Designing a nanobody against the exodeoxyribonuclease VII small subunit

Our target is the small subunit of exodeoxyribonuclease VII from Oscillospiraceae: MRYNMSSELTIEELTAKLKSQLAKLEDNSIPLNEAMEVYREAAITLEQCYDSLDKAKGHLSDINEEIDKLRMKRDEL

Our starting nanobody, numbered sequentially along the chain, is: EVQLVESGGGLVQPGGSLRLSCAASGVTFGNSIMGWFRQAPGKGREFVATHLAFLGVGRTNYADSVKGRFTISRDNAGNSVYLQMNSLRAEDTAVYYCLFITALPGGGGELRPYWGQGTQVTVSS

Computed backbone of the complex, before any changes:
Amino acid sequence: MRYNMSSELTIEELTAKLKSQLAKLEDNSIPLNEAMEVYREAAITLEQCYDSLDKAKGHLSDINEEIDKLRMKRDEL
Amino acid sequence: EVQLVESGGGLVQPGGSLRLSCAASGVTFGNSIMGWFRQAPGKGREFVATHLAFLGVGRTNYADSVKGRFTISRDNAGNSVYLQMNSLRAEDTAVYYCLFITALPGGGGELRPYWGQGTQVTVSS
């Protein structure tokens, strides 16, 4: 989805969120319990990044398959 | 499966030193929280030290009772965490447990703790 019209974050938004979370983990002034909660949230954000990239790769693969099928049908004619 | 194997415990005199080791297998070390807790007889488990690593960011935390005497370190190549214990005191006598925490893949951010079986440290004259 080029523009996020739903509650889902874009890859750019997810990356910015992850960078902010990493900055919090580097902040030695936060207590351990808070750092663990930030860690949990960052793990979710990272998984969302990978899911977004996997969907993009799958879509590109599907497009390539359809192009190859059209080329094969044209060559049969 | 996750497996944690502690070693390095023993009997030591006050003021002495010990180094605890915890070797982890069945896990990827890079994004994890590792640490040490301890339990004296008749008491609950007490936080000692943690090393948190996530995407190249690392941080350590220590209980106030061990700051300046204990040092946690991590060897990602060897999948191990260490606790260097110096200036040991009688009150440090406990079973020391290695802790490994990671987020489960596809688990919605659920953190899963794994505990070792423990290694006994006894500080006595």

The structures and binding effects here are model predictions, so experiments might show something different.

We begin with Ala53 to Ser, Phe54 to Leu, Ala103 to Asn and Arg112 to Pro. In the binder's CDR2, Phe54 nestles among target Leu22, Leu25, Tyr39, Ala42, Ala43 and Leu46. The alanines graze the target, and Arg112 has no steady partner. Were the binder to take on these substitutions, the predicted result would be a large loss of binding. No reliable pose emerges. Leucine may underfill the hydrophobic patch, though any of the changes could be responsible. The starting design remains our best so far, the incumbent.

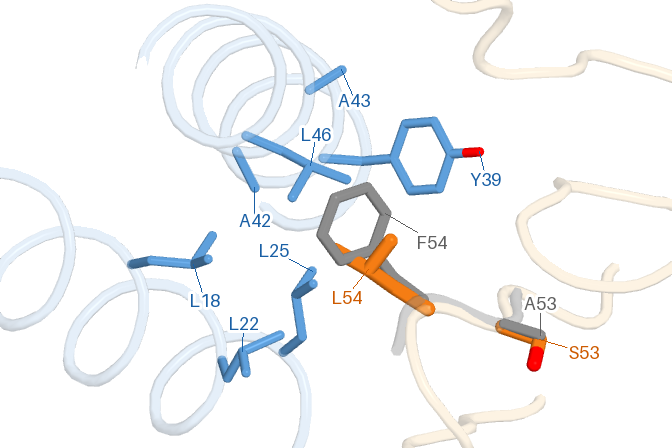
Phe54 to Leu and Ala53 to Ser are overlaid on the earlier pose near target Leu22, Leu25 and Tyr39, with old side chains gray, new ones orange and target residues blue. Only one of the repeated predictions is pictured each time, with dashes for its possible hydrogen bonds; the text counts only contacts that most of the models share.

Now take Gly106 to Arg, in CDR3, where the glycine backbone hydrogen-bonds to target Glu47. This variant shows essentially unchanged predicted binding, and the incumbent stays. Arginine keeps that bond and adds a salt bridge to target Asp51, perhaps too exposed to water to be worth much.

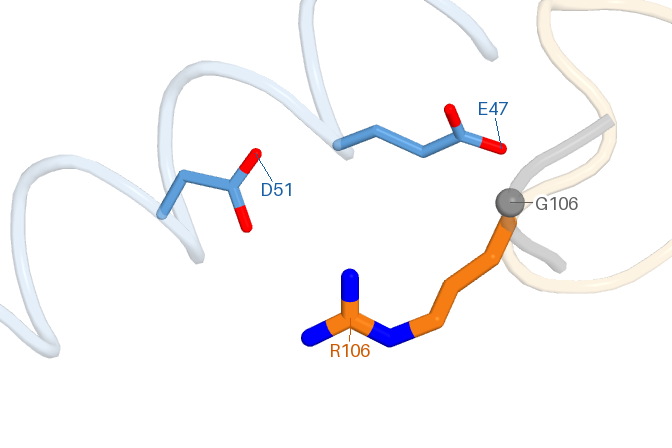
Gly106 to Arg is shown with target Glu47 and Asp51.

Next come Ser32 to Ile and Pro105 to Asn. Ser32, in CDR1, makes a backbone hydrogen bond to target Tyr39, while Pro105 brushes target Glu47. Taken on its own, this pair appears to disfavor binding strongly in the model, and we drop it. The pose is uncertain, but a branched side chain might crowd the CDR1 loop.

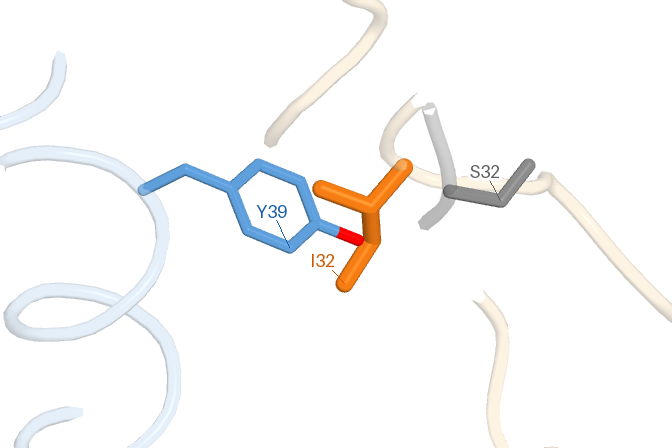
Ser32 to Ile is overlaid on the earlier pose beside target Tyr39.

We evaluate Ser32 to Ala with Leu52 to Trp. Ser32 has its bond to target Tyr39, and Leu52 rests against target Leu25, Ala35 and Tyr39. This binder is predicted to bind far more weakly than the incumbent. It has no dependable pose; tryptophan may be too large for the leucine's place, although Ser32 has changed too.

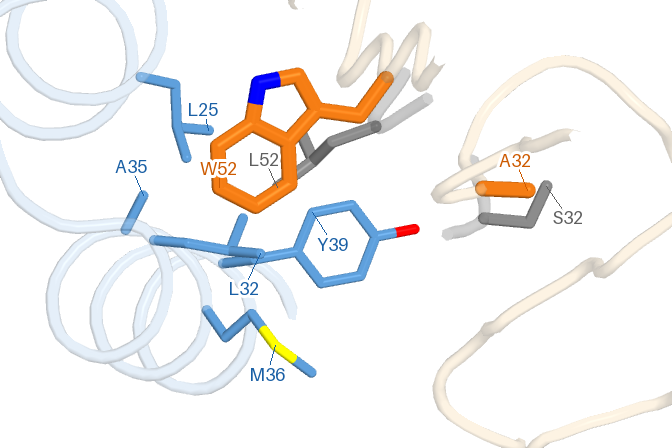
Leu52 to Trp and Ser32 to Ala appear with target Leu25, Ala35 and Tyr39.

Consider Phe54 to Pro, Ile101 to Phe, Gly108 to Ser and Leu111 to Phe. Phe54 covers the hydrophobic patch, Leu111 leans on target Tyr39 and Arg40, and the others make only glancing contact. Carrying these, the binder is expected to attach much less firmly. The model cannot place it reliably. Proline removes the aromatic ring and constrains the backbone, making it one plausible culprit.

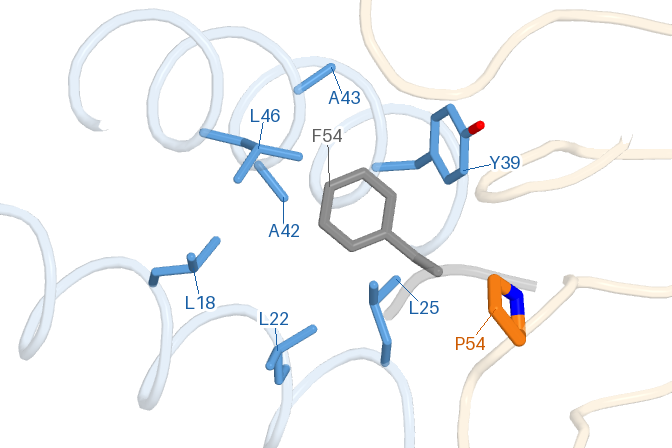
Phe54 to Pro is overlaid on the earlier pose among target Leu22, Leu25, Tyr39 and Leu46.

Within CDR3, we try Ala103 to Ser, Pro105 to Gly, Gly106 to Arg and Arg112 to Tyr. Gly106 bonds to target Glu47, Ala103 and Pro105 skim the surface, and Arg112 lacks a partner. By prediction, this variant may well bind less tightly than the incumbent. Its pose is unresolved. Arg106 is harmless alone, so suspicion falls on the others or their combination.

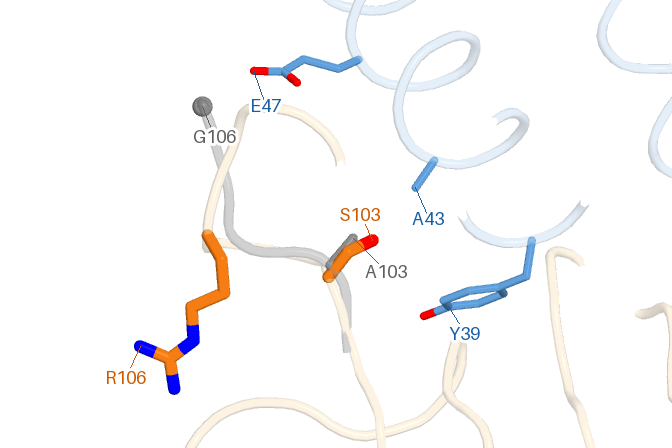
Ala103 to Ser and Gly106 to Arg are drawn with target Tyr39, Ala43 and Glu47.

Back in CDR2, we have Val57 to Asn. The valine lies against target Leu22, Leu25 and Glu26. Were the binder to adopt it, the computed result would be a loss of binding, so valine stays. No trustworthy pose results. A polar amide probably suits those leucines poorly, giving up water without finding hydrogen-bond partners.

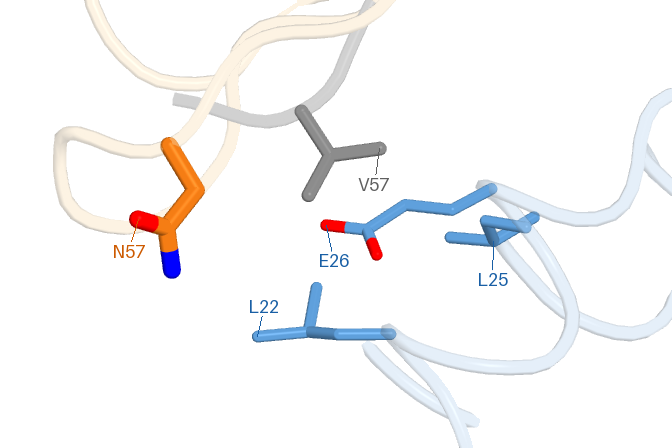
Val57 to Asn is shown with target Leu22, Leu25 and Glu26.

What about Gly109 to Trp? This CDR3 glycine scarcely reaches target Arg40 and Ile44. The variant shows improved predicted binding and becomes the incumbent. Trp109 spreads over target Ala43, Ile44 and Glu47, and its backbone bonds to target Arg40. Binder Thr102 gains a hydrogen bond to target Tyr39, while Ser32 and Gly106 lose theirs to the target. Burying more helix surface likely outweighs those losses.

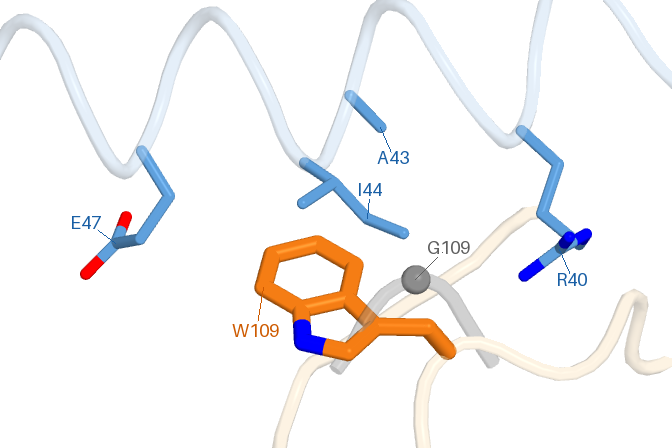
Gly109 to Trp appears with target Arg40, Ala43, Ile44 and Glu47.

From there we make Phe54 to Ile, Val57 to Trp, Ala103 to Gln and Trp109 to Asn. Phe54 and Val57 sit on the target's leucines, Ala103 grazes its Tyr39, Arg40 and Ala43, and Trp109 covers its Ile44. Taken together, these appear to disfavor binding heavily in the model, and the incumbent stands. No credible pose remains, perhaps because several packing residues change shape at once.

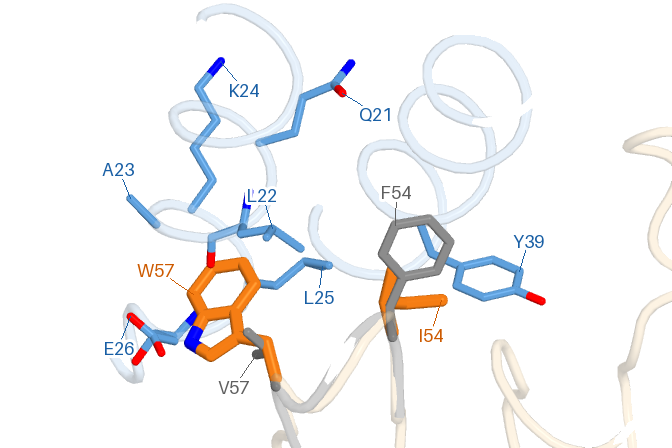
Phe54 to Ile and Val57 to Trp are overlaid on the earlier pose near target Leu22, Leu25, Glu26 and Tyr39.

We evaluate Ile33 to Tyr, Thr50 to Ile, Gly106 to Arg and Trp109 to Gly. Ile33 contacts target Met36 and Tyr39, Thr50 just reaches target Leu32, Gly106 is now unpartnered, and Trp109 lies along the helix. This binder is predicted to bind more strongly than the incumbent, and replaces it. Tyr33 and Ile50 both press on target Leu32, while Arg106 bonds to target Glu47 and Asp51. Better coverage of Leu32 may repay the lost tryptophan, though no substitution is isolated.

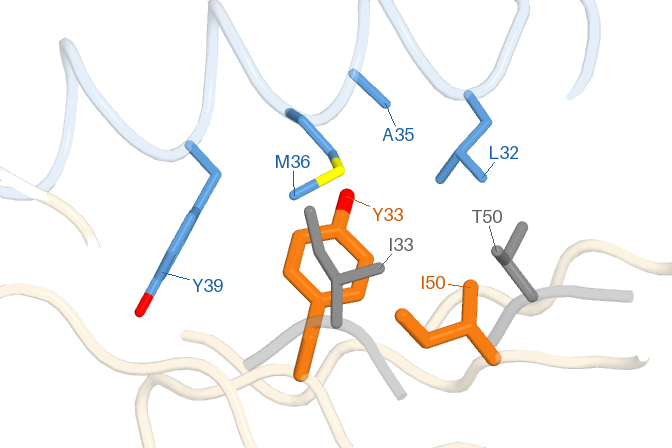
Ile33 to Tyr and Thr50 to Ile are drawn with target Leu32, Met36 and Tyr39.

Now we pair Gly56 to Val with Arg106 to Lys. Gly56 has no lasting contact, while Arg106 engages target Glu47 and Asp51. Carrying both, the binder is expected to attach with about equal firmness, so neither is kept. Val56 finds no partner, and Lys106 retains the backbone bond but loses the salt bridge, again suggesting that bridge matters little.

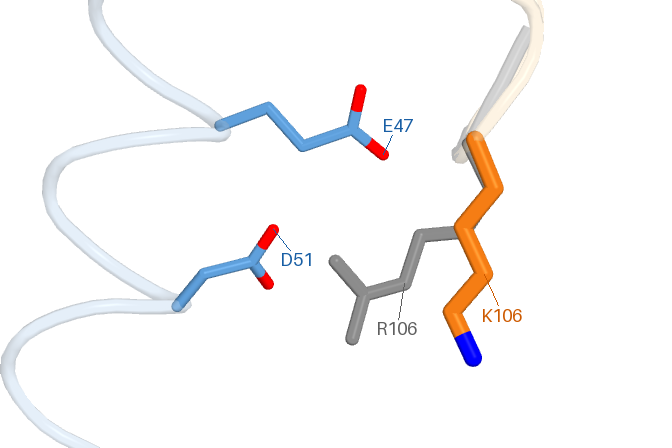
Arg106 to Lys is shown with target Glu47 and Asp51.

Next are Thr102 to Pro and Pro113 to Asp, both in CDR3. Thr102 now only brushes target Tyr39, and Pro113 makes no steady contact. This variant may well bind more tightly than the incumbent, the model suggests, and we carry it forward. Asp113 forms a salt bridge with target Arg40, and binder Ile101 now packs and hydrogen-bonds with target Tyr39, though binder Asn31 loses its bond there. Charge pairing, a proline-stiffened loop or both could explain the gain.

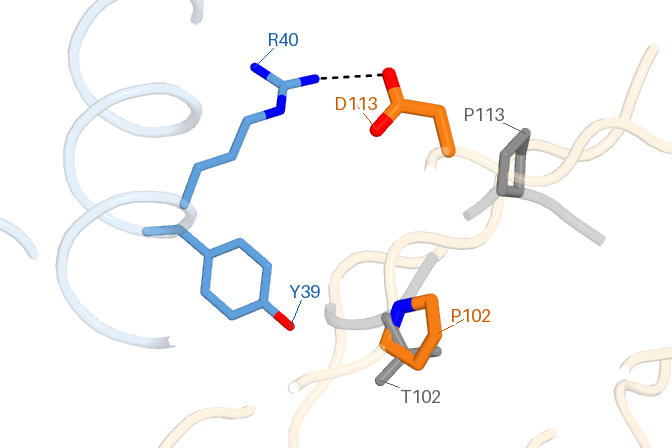
Thr102 to Pro and Pro113 to Asp appear with target Tyr39 and Arg40.

Take Ser32 to Glu, Tyr33 to Leu, Phe54 to Trp and Ile101 to Trp. All these binder positions meet target Tyr39, Ser32 only lightly. Were the binder to accept them, we would predict a large loss of binding, so the incumbent holds. The pose is undetermined, but two tryptophans could overcrowd the space around that tyrosine.

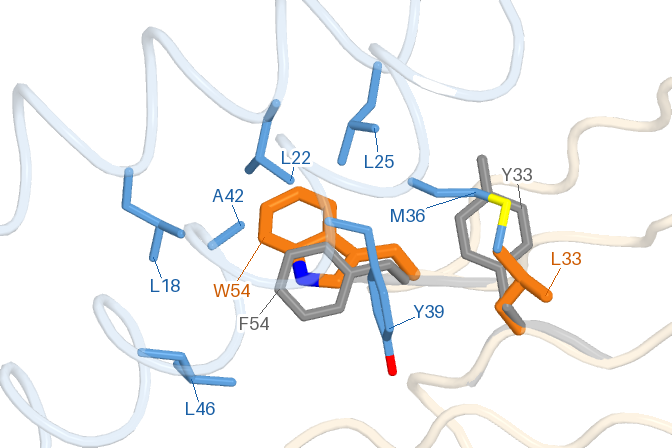
Phe54 to Trp and Tyr33 to Leu are overlaid on the earlier pose near target Leu25, Met36 and Tyr39.

We turn to Tyr33 to Ile, Ile50 to Thr, Pro102 to Thr and Gly108 to Arg. Tyr33 and Ile50 share target Met36 and touch its Tyr39 and Leu32 respectively; Pro102 grazes target Tyr39, and Gly108's backbone bonds to target Glu47. The variant shows reduced predicted binding and is set aside. Ile33 and Arg108 preserve their positions' contacts, but Thr50 hardly reaches Leu32, and binder Ile101 loses its hold on Tyr39. Thinner hydrophobic packing is a likely explanation.

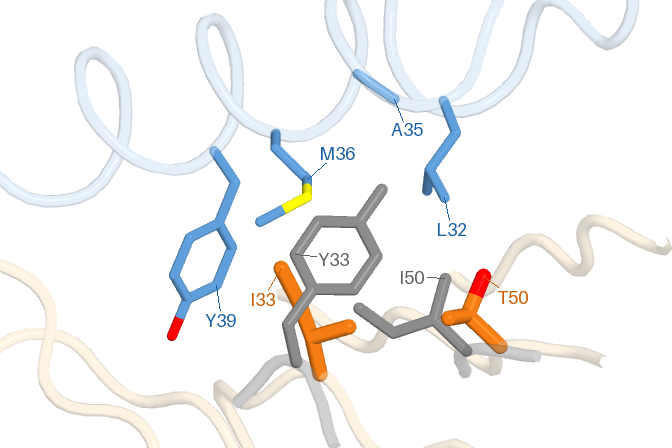
Tyr33 to Ile and Ile50 to Thr are drawn with target Leu32, Met36 and Tyr39.

Consider Ser32 to Gly, Tyr33 to Ser, Ala103 to Asp and Pro105 to Ala. Tyr33 lies on target Met36 and Tyr39, Ala103's backbone bonds to that tyrosine, and the others touch lightly. As a group, these appear to disfavor binding sharply in the model, and none is kept. Without a reliable pose, we can only suspect the missing ring or a charge placed near nonpolar surface.

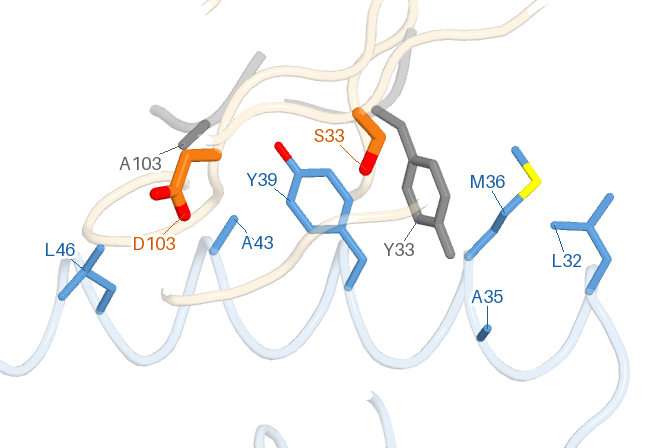
Tyr33 to Ser and Ala103 to Asp are overlaid on the earlier pose near target Met36, Tyr39 and Ala43.

We evaluate Arg106 to Ile. In the incumbent, the arginine rests on target Tyr50 and forms a salt bridge with target Asp54. This binder is predicted to bind about as strongly as the incumbent, which stays. Ile106 has no steady contact, so the charge here seems dispensable.

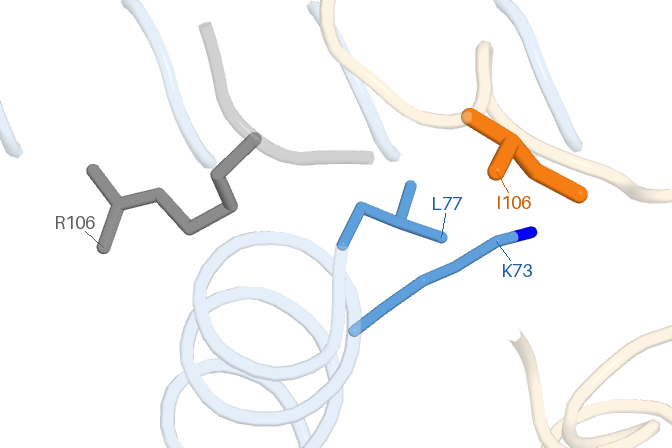
Arg106 to Ile is shown with target Lys73 and Leu77, with the old binder overlaid on the new pose.

Next door is Pro105 to Gly, where proline skims target Glu47. Carrying it, the binder is expected to attach just about as firmly, and proline is retained. Gly105 brushes target Glu47 and Tyr50, suggesting a peripheral position that needs no particular side chain.

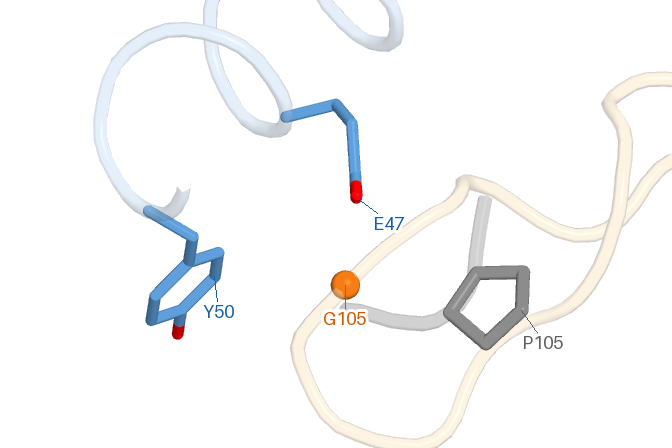
Pro105 to Gly appears with target Glu47 and Tyr50, with the old binder overlaid on the new pose.

Now take Arg106 to Lys with Gly109 to Lys. Arg106 meets target Tyr50 and Asp54, while Gly109 has no steady partner. By prediction, this variant may well bind more tightly than the incumbent, and it takes over. Lys106 keeps the salt bridge and Lys109 only grazes target Ile44, while binder Arg59 and Leu111 gain packing on target Ile30 and Tyr39 respectively. These modest changes do not clearly explain the gain.

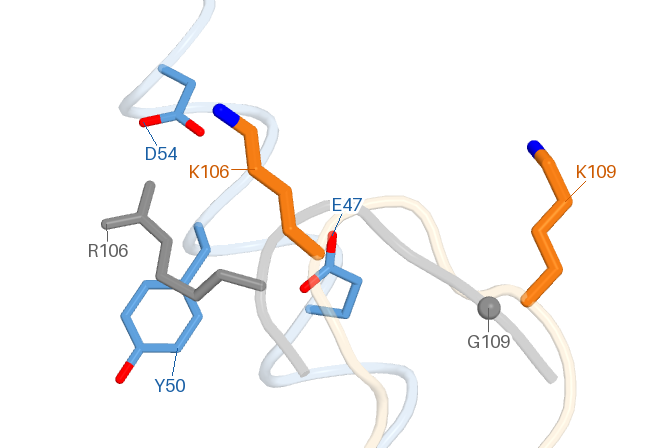
Arg106 to Lys and Gly109 to Lys are drawn with target Glu47, Tyr50 and Asp54.

That variant is the best overall, with a confidently modelled interface and far better predicted binding than the start. It carries Tyr33, Ile50, Pro102, Lys106, Lys109 and Asp113: EVQLVESGGGLVQPGGSLRLSCAASGVTFGNSYMGWFRQAPGKGREFVAIHLAFLGVGRTNYADSVKGRFTISRDNAGNSVYLQMNSLRAEDTAVYYCLFIPALPKGGKELRDYWGQGTQVTVSS

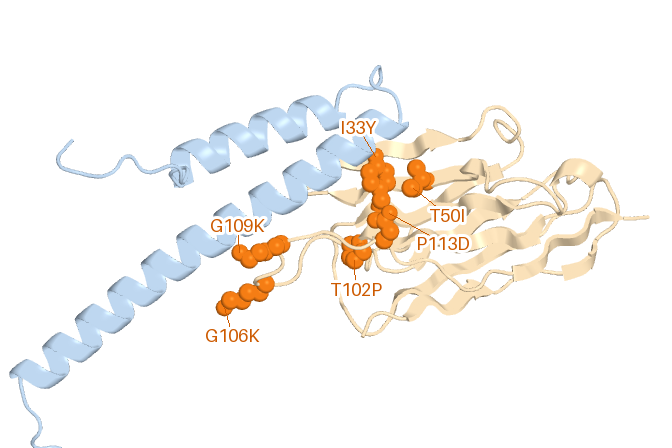
The final complex shows the target in pale blue, the binder in pale orange and side chains that differ from the start as orange spheres.

So what does this target want? The predictions favor hydrophobic coverage of its helices. Binder Phe54, Leu52, Leu55 and Val57 cover the patch around target Leu22 and Leu25, while Phe47 and Ile50 cover target Leu32. Target Tyr39 is a hub, packed by binder Tyr33, Ile101 and Leu111 and hydrogen-bonded by the CDR3 backbone. Around this core, the favored design has Arg59 bonding to the backbone of target Leu25, Asp27 and Ile30, and an acidic residue at binder position 113 facing target Arg40.

Binder positions 105 and 106 appear tolerant, and position 109 can gain from a larger side chain without requiring one. The predictions argue against a polar residue such as asparagine at binder position 57. They also counsel against replacing Phe54 or Ser32, or enlarging Leu52, though those changes are only ever tested alongside others.